# Refining an antibody against YafO

The target is the mRNA interferase YafO: MTIEISINEDTRKDFIDDIFLRHPELEKSIIQDFYRYKVTGELPSYFGTDVAYTEPHAAIKAGLMHIHLKFPPDCFPENLPQSDRKCKMGDPEKDACLVYVQGELYENKYSILGILNPDAHAMARDKNIMSYLSRMAQKFRDEN

The starting antibody Fv, numbered sequentially along each chain, is: VH: QVQLQESGPGLVKPSQTLSLTCSFSGFSVITVYYADGWIRQPSGKGLEWLAYILSSGRKVYNPSLKSRLTISKDTSKNQVSLKITSVTAADTAVYFCARETVIPLKYWGQGTLVTVSS VL: DIQMTQSTSSLSASVGDRVTITCRASQRIDYSLAWYQQKPGKAVKLLIYYAKELLSGVPSRFSGSGSGTDYTLTISSLQQEDFATYFCQQDKGYLWTFGQGTKLEIK

Predicted complex (target, then binder):
């Protein structure tokens, strides 16, 4: 079954387009590297730990996931296990993550909801941001 | 059936503008990322990338040729076009269009020969 | 910009031979490498993407390997239809960059 990736059109303006303007190389690389990672398991050098959000409740229910990111040419050390590849909270400019959700009925489908930066940890504690992303993730899973 | 088809003038005189069009058919609308571009190959030579246009509309050009190139997209006709200004004999080549999705350059046209000659 | 080098422009080989074609990137490309086959007068055909993923319908005698900057295409037992030119291409950078090509000729 072929993996299908979409960028969420509701969240794109607020959480993706500005990142692509600041980092135009990511517009090409993030979609292809996410696809390769999910298909092959090969870890791109700038992808870090890939985990579910544990709060708020709506994010847990919606299955909202995130991958810690470095912005190329920055990368995680090659020999660092994925589970240890984490962004530092003390450097907001280098604190980034990719937010996504997997389909419920169609496990081959993924929606990319945002790239959080700067200070991705602080954004993940913002109830307005997380409520919105969780609703859009839930909408995707209700349909997929 | 997915198809890419190049259309070009065959023969162009030096100093004129070379115009090429690629028509796309049979693709699913579901593709979230794609880049459509042009690659050329002079007789007996390697492949030289010229330009591509992303599904977002962002255009990327080969820096060594950028001043002479214009890529454009007509979404209603499913066509991508390339213009090369001020052509010389060095621009004689087979011109290919190609599409990249999440799989790099999976789809290629058959190529169209363009000869620059007086 | 990322440059791709295929140091060998031409190889001669016989049917049944094991053939290896190499490609080097000027910087790390994290498996973002594809291999293409082109026969004279024919369209370019993708064989391998992401360095080692075989495209559906491509014979299993083709394989890709490598990491970082150094990549190889291997044909385990050369067939008559495999005489062609082979190009590597990186897709990590913002530009599409091809190697110079390696022509595989019958001995």
């Amino acid at each position: 079954m072929t993996i299908e990736i979409s960028i969420n059109e509701d969240t794109r303006k607020d959480f993706i387009d500005d990142i692509f303007l600041r980092h135009p190389e990511l517009e090409k690389s993030i979609i292809q590297d996410f696809y390769r990672y999910k298909v092959t398991g090969e870890l791109p050098s700038y992808f870090g730990t890939d985990v579910a959000y544990t709060e708020p409740h709506a994010a847990i229910k919606a299955g909202l996931m995130h991958i810690h990111l470095k912005f190329p040419p920055d990368c995680f050390p090659e020999n660092l296990p994925q589970s240890d590849r984490k962004c530092k909270m003390g450097d907001p400019e280098k604190d980034a993550c990719l937010v996504y959700v997997q389909g419920e009925l169609y496990e081959n489908k993924y929606s990319i909801l945002g790239i959080l930066n700067p200070d991705a940890h602080a954004m993940a504690r913002d109830k307005n941001i997380m409520s919105y992303l969780s609703r859009m993730a839930q909408k995707f899973r209700d349909e997929n | 059936q997915v198809q890419l088809q190049e259309s070009g003038p065959g023969l162009v005189k030096p100093s004129q503008t070379l115009s090429l069009t690629c028509s796309f058919s049979g693709f699913s609308v579901i593709t979230v990322y794609y880049a459509d571009g042009w690659i050329r190959q002079p007789s007996g030579k390697g492949l030289e990338w010229l330009a591509y246009i992303l599904s977002s509309g962002r255009k990327v050009y080969n820096p060594s040729l950028k001043s002479r190139l214009t890529i454009s997209k007509d979404t209603s006709k499913n066509q991508v076009s390339l213009k090369i200004t001020s052509v010389t004999a060095a621009d004689t080549a087979v011109y290919f269009c190609a599409r990249e999705t999440v799989i790099p350059l999976k789809y290629w046209g058959q190529g169209t020969l363009v000869t620059v000659s007086s | 910009d990322i440059q791709m080098t295929q140091s060998t422009s031409s190889l001669s080989a016989s049917v049944g031979d094991r053939v290896t074609i190499t490609c080097r990137a000027s910087q790390r490309i994290d498996y973002s490498l594809a291999w293409y086959q082109q026969k004279p007068g024919k369209a370019v055909k993708l064989l391998i993407y992401y360095a080692k993923e075989l495209l559906s319908g491509v014979p299993s005698r083709f394989s890709g390997s490598g990491s970082g900057t150094d990549y190889t295409l291997t044909i385990s037992s050369l067939q008559q239809e495999d005489f062609a030119t082979y190009f590597c291409q990186q897709d990590k950078g913002y530009l599409w960059t091809f190697g110079q090509g390696t022509k595989l000729e019958i001995k």

All structures and outcomes here are computed, resting on a model's scoring of the predicted interface rather than on experiment.

## Around target Glu27, Lys28 and Gln32

The first variant carries heavy-chain R58L. In CDR-H2, Arg58 rests against target Pro24 and forms a salt bridge with target Glu27. Predicted binding is reduced, so the starting antibody remains the working design. The variant cannot be placed reliably on the target. Leucine lacks arginine's reach, flat end and charge, any of which might matter.

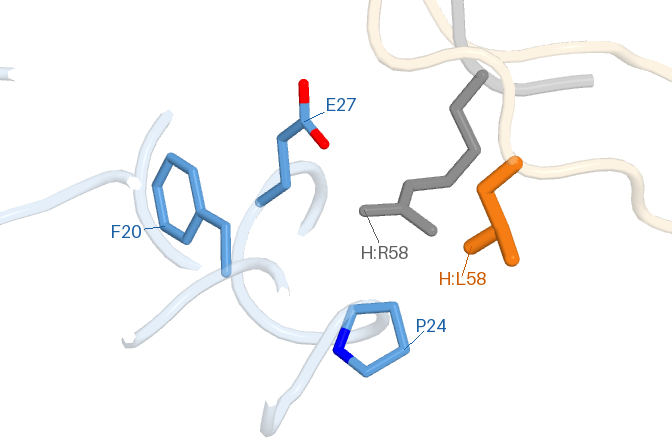
Heavy-chain R58L near target Pro24 and Glu27, with the old side chain gray, the new one orange and target residues blue. Here and below, any dashes link polar atoms that lie close in one sampled model; a bond that most other predictions lack is treated as absent in the text.

Light-chain D91N alters a CDR-L3 aspartate that forms a salt bridge with target Lys28 and a hydrogen bond with target Gln32. The substitution is predicted to be beneficial and joins the working design. Asn91 hydrogen-bonds to both partners, and heavy-chain Ile103 gains contact with target Tyr35. Because heavy-chain Glu100 already pairs with Lys28, a neutral amide may keep the polar contacts without the cost of burying another acid.

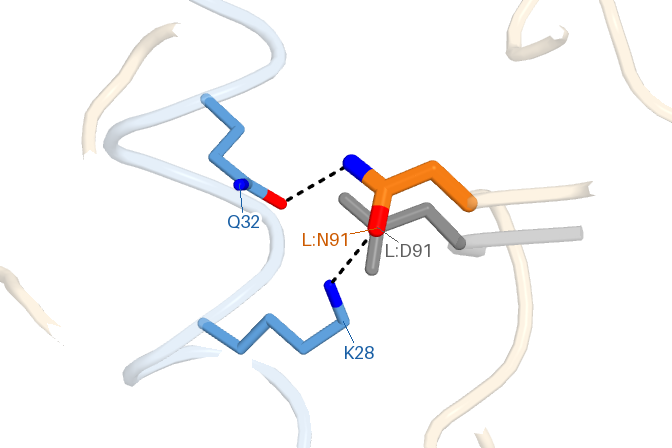
Light-chain D91N with target Lys28 and Gln32.

The next variant combines heavy-chain E100L + light-chain Y50Q. Glu100 pairs with target Lys28 and hydrogen-bonds to Gln32, while Tyr50 bonds to the backbone of that glutamine and lies against target Tyr35 and Arg36. The variant is predicted to bind far more weakly and is dropped. No dependable pose emerges. Leucine cannot make the acid's polar bonds and glutamine lacks the ring's packing surface, so either could be responsible.

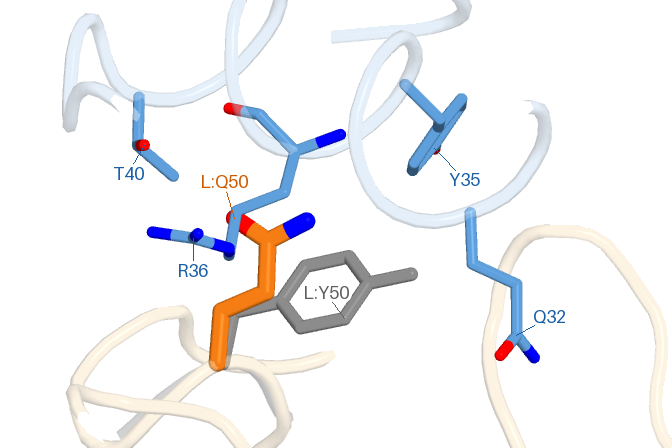
Light-chain Y50Q, with the variant laid onto the earlier design's pose, near target Gln32, Tyr35 and Arg36.

Light-chain E53D + N91S shortens both Glu53, which touches target Val39 and Thr40, and Asn91, the partner of target Lys28 and Gln32. This pair is inferior by the score and is not kept. Asp53 only grazes Thr40, Ser91 makes just a backbone hydrogen bond to Lys28, and heavy-chain Ile103 loses target Tyr35. Both side chains may be too short, though their effects cannot be separated.

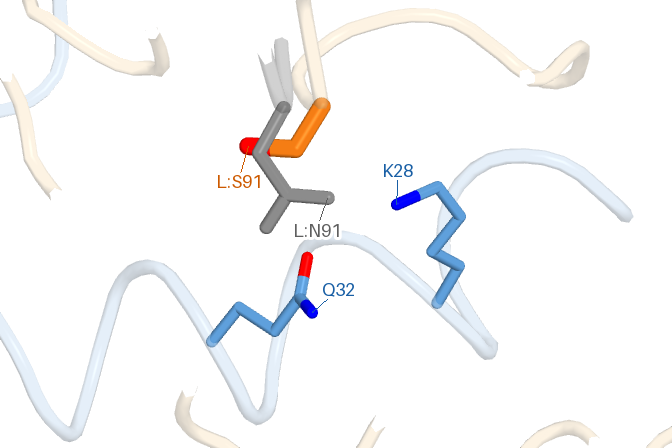
Light-chain N91S with target Lys28 and Gln32.

Heavy-chain Y33N + L54H replaces Tyr33, which covers target Lys28, Ile31 and Gln32, and Leu54, which leans on target Glu27. Predicted binding is greatly reduced, and both original residues stay. The model finds no convincing arrangement for the complex. Exchanging two packing side chains for more polar ones plausibly weakens the fit along this target helix.

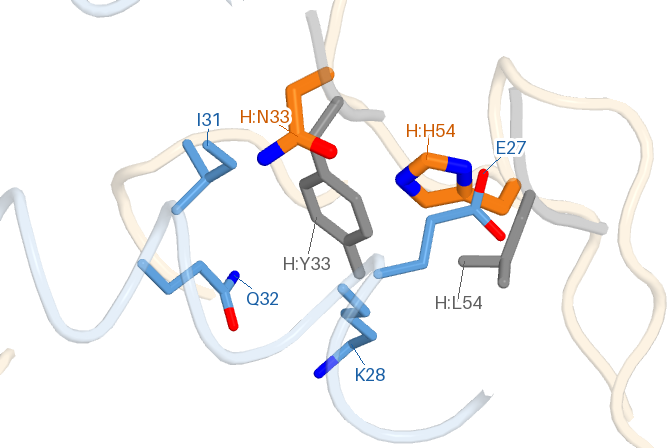
Heavy-chain Y33N + L54H beside target Glu27, Lys28, Ile31 and Gln32.

## The helix ends and the neighboring strand

Light-chain E53Q changes the CDR-L2 glutamate lying against target Val39 and Thr40. The variant is predicted to bind better and becomes the working design. Gln53 touches Thr40 and gains no new partner, so contacts alone do not explain the result. Removing the charge while keeping the length may suit these uncharged neighbors.

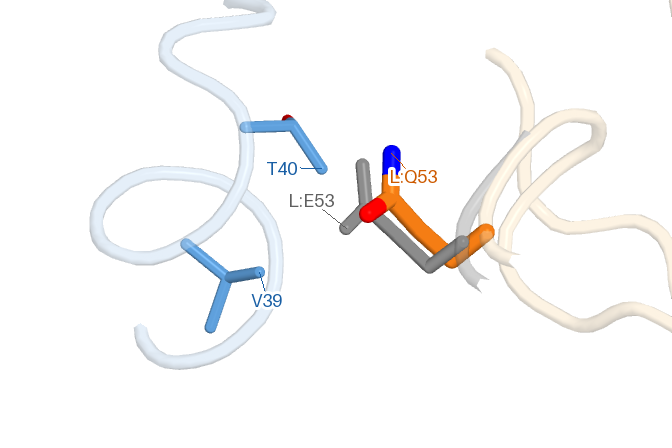
Light-chain E53Q next to target Val39 and Thr40.

Heavy-chain V32A + R58Y acts at separate sites. Val32 in CDR-H1 meets target strand residues Ser6 and Ile7, while Arg58 engages target Pro24 and Glu27. Predicted binding is improved, and both substitutions are carried forward. Ala32 now lies against target Ile5 and Ser6, and Tyr58 keeps the Pro24 contact without the salt bridge.

Elsewhere, heavy-chain Thr31 gains a backbone-to-backbone hydrogen bond with target Ile7, and heavy-chain Ser55 bonds to Glu27. Light-chain Gln53 reaches target Val39, while light-chain Arg28 loses its salt bridge to target Glu78. Alanine may let the loop approach the strand, and a ring may suit proline better than leucine does, but neither substitution can claim the credit alone.

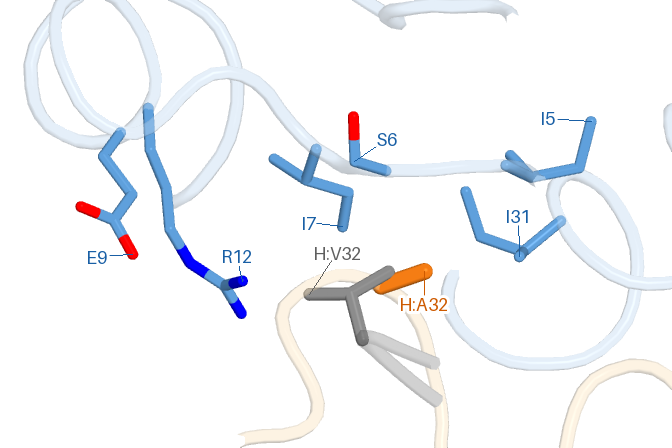
Heavy-chain V32A near target Ile5, Ser6 and Ile7.

In CDR-H3, heavy-chain V102P replaces a valine touching target Ile5 and Tyr35. The change is predicted to be deleterious, so valine stays. Pro102 retains only Tyr35, and light-chain Tyr94 loses contact with target Lys28. Proline's constrained ring probably spans the gap between strand and helix less well.

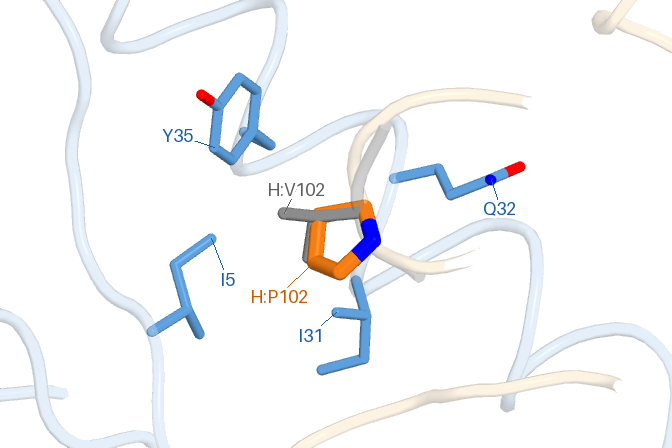
Heavy-chain V102P among target Ile5, Ile31, Gln32 and Tyr35.

Heavy-chain T31W + light-chain Y31K changes the threonine whose backbone bonds to target Ile7 and the tyrosine resting on target Glu42. The variant is far inferior by the score and is discarded. Trp31 finds no stable partner, and light-chain Gln53 loses target Val39. Lys31 does form a salt bridge with Glu42, and light-chain Ser32 bonds to target Arg36. These new polar contacts apparently cannot offset the lost backbone bond, the lost tyrosine packing, or both.

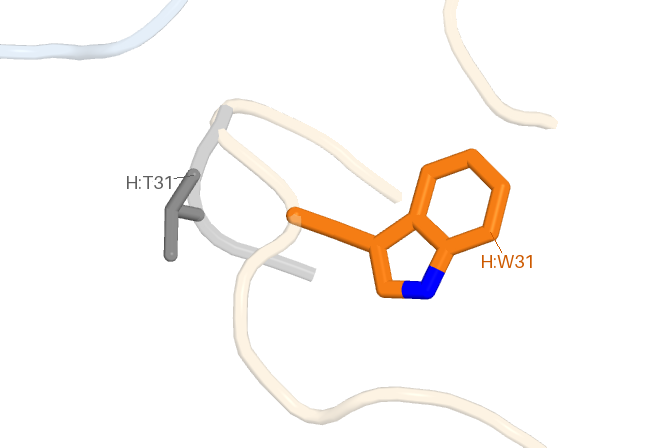
Heavy-chain T31W, with the old binder laid onto the new pose and no target residue close enough to draw.

## The loops over the helix and strand

Light-chain W96L trims a CDR-L3 tryptophan that only brushes target Lys28. Predicted binding is essentially unchanged, and the working design keeps tryptophan. Leu96 has no persistent target contact, and light-chain Tyr94 also parts from Lys28. The large ring seems to contribute little directly to the interface.

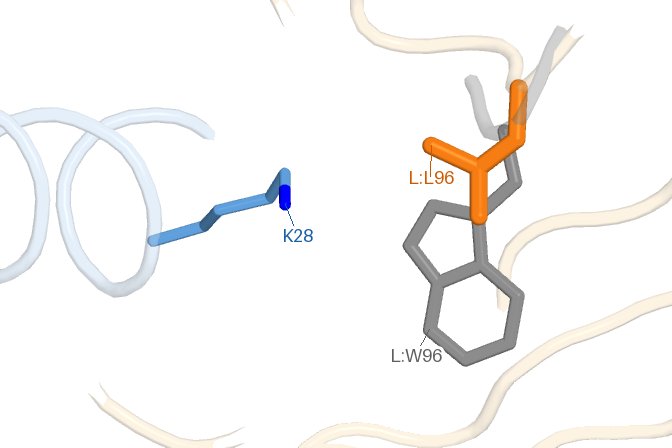
Light-chain W96L near target Lys28.

In heavy-chain A32W + light-chain Y31Q, the original alanine sits against target Ile5 and Ser6, and the tyrosine against target Glu42. The pair is predicted to bind much worse and is set aside. Trp32 touches only Ser6, Gln31 still meets Glu42, and light-chain Gln53 loses target Thr40. Tryptophan may be too bulky beside the strand. However, both variants that remove light-chain Tyr31 fare very poorly, so its ring may matter too.

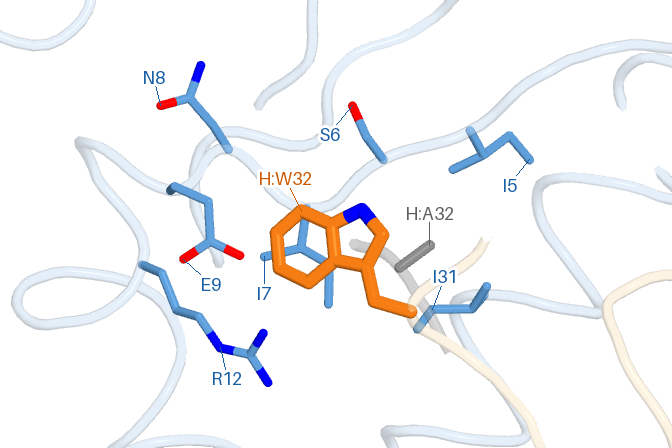
Heavy-chain A32W near target Ile5, Ser6, Ile7 and Ile31.

Heavy-chain S56K + V102Y enlarges Ser56, which hydrogen-bonds to target Glu27 through both backbone and side chain, and Val102, which contacts target Ile5 and Tyr35. The combination is predicted to be strongly deleterious, and neither change is kept. The modelled pose is too uncertain to assign contacts. Despite its complementary charge, lysine may be unable to reproduce serine's close bonding geometry, or tyrosine may crowd the space that valine fills.

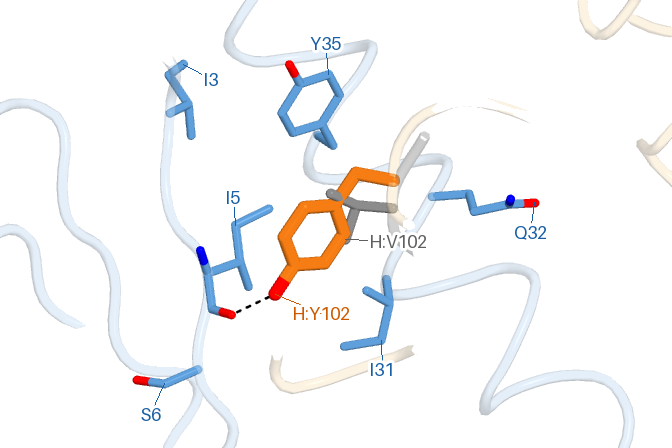
Heavy-chain V102Y among target Ile3, Ile5, Ile31 and Tyr35.

Heavy-chain Y33H swaps the ring lying across target Glu27, Lys28, Ile31 and Gln32. The substitution is predicted to be about neutral, and tyrosine is retained. His33 keeps the packing against the last three and hydrogen-bonds to the Glu27 backbone. Heavy-chain Tyr52 and Leu54 gain contact with Lys28, and heavy-chain Glu100 settles against Gln32. A smaller aromatic ring therefore appears able to do much the same job.

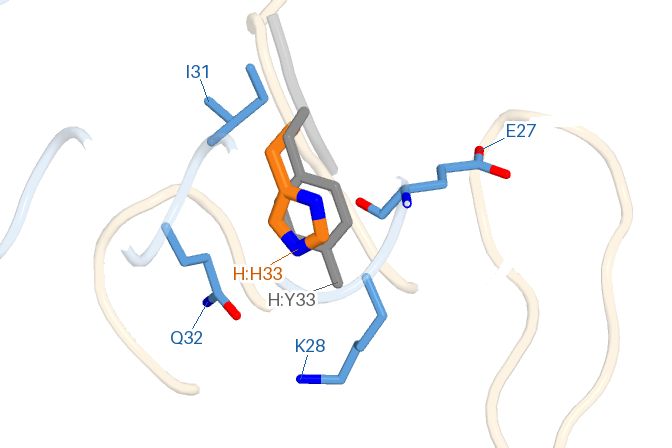
Heavy-chain Y33H with target Glu27, Lys28, Ile31 and Gln32.

Heavy-chain T31Q + S55M replaces Thr31, with its backbone bond to target Ile7, and Ser55, which hydrogen-bonds to target Glu27. This variant is predicted to bind more tightly and becomes the working design. Gln31 just skims target Arg12, while Met55 bonds to Glu27 through its own backbone. Heavy-chain Tyr52 gains contact with target Lys28, and light-chain Ser32 bonds to target Arg36. The new side chains explain little directly, so the benefit may come from a small resettling of the interface.

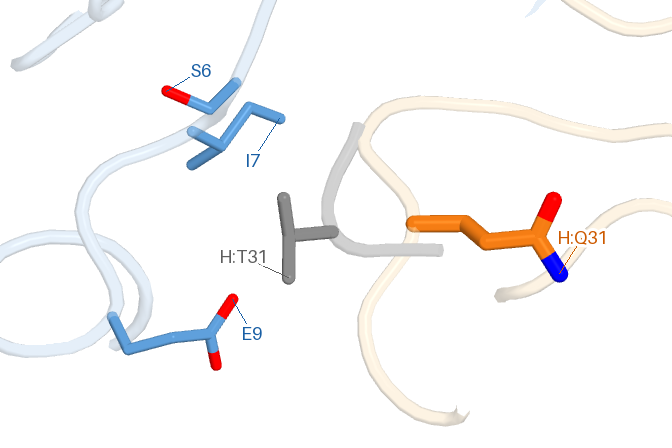
Heavy-chain T31Q near target Ser6, Ile7 and Glu9.

## Around target Tyr35 and Arg36

Light-chain Y50R replaces the CDR-L2 tyrosine lying against target Tyr35 and Arg36. Predicted binding is sharply reduced, so tyrosine stays. Arg50 forms a salt bridge with target Glu42 but also presses against Arg36, bringing like charges together. Heavy-chain Ala32 gains target Ile31, yet heavy-chain Tyr52 and Ile103 lose target Lys28 and Tyr35 respectively, and light-chain Asp30 loses its backbone bond to Arg36. Repulsion probably contributes, as may the missing ring, which the Y50Q variant also lacks.

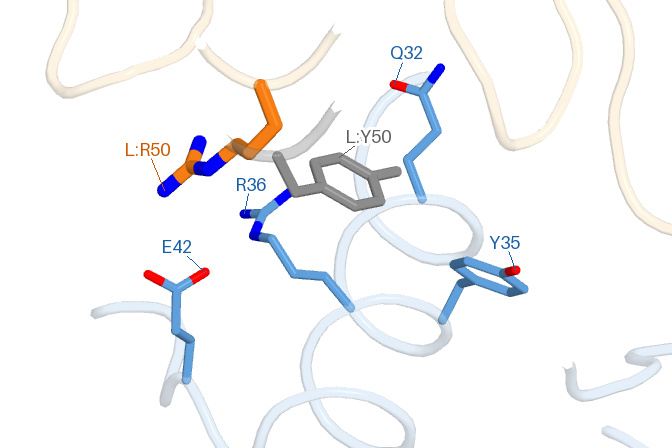
Light-chain Y50R near target Tyr35, Arg36 and Glu42.

## The whole interface

The best design carries heavy-chain T31Q + V32A + S55M + R58Y and light-chain E53Q + D91N. It is predicted to bind far better than the starting antibody, with a confidently modelled interface.

Its sequence is: VH: QVQLQESGPGLVKPSQTLSLTCSFSGFSVIQAYYADGWIRQPSGKGLEWLAYILMSGYKVYNPSLKSRLTISKDTSKNQVSLKITSVTAADTAVYFCARETVIPLKYWGQGTLVTVSS VL: DIQMTQSTSSLSASVGDRVTITCRASQRIDYSLAWYQQKPGKAVKLLIYYAKQLLSGVPSRFSGSGSGTDYTLTISSLQQEDFATYFCQQNKGYLWTFGQGTKLEIK

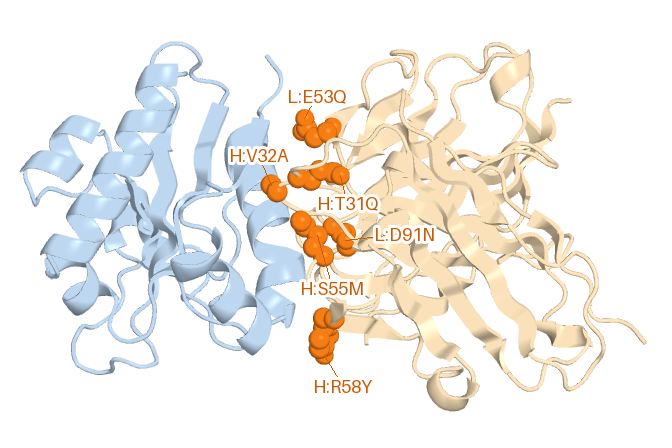
The final complex, with the target pale blue, the binder pale orange and side chains that differ from the start as orange spheres.

The predictions favor a polar center surrounded by close packing. Target Lys28 and Gln32 are served by an acid at heavy-chain 100 and a neutral amide at light-chain 91, while target Glu27 takes hydrogen bonds from heavy-chain Ser56 and the backbone of Met55. Around this center, aromatic rings appear to suit heavy-chain 33, over the helix, and light-chain 50, against target Tyr35 and Arg36. Heavy-chain Val102 and Ile103 supply branched hydrophobic surface against Tyr35.

Toward the edges, the predictions favor neutral glutamine at light-chain 53 beside target Thr40. They also support a small residue at heavy-chain 32 and tyrosines at heavy-chain 58 and light-chain 31, although that evidence comes from paired substitutions.

They argue against proline at heavy-chain 102 and arginine beside target Arg36 and, less directly, against tryptophan beside the target strand or shorter side chains at light-chain 53 and 91. A new salt bridge to target Glu42 is not predicted to repay the packing and hydrogen bonds lost along with it.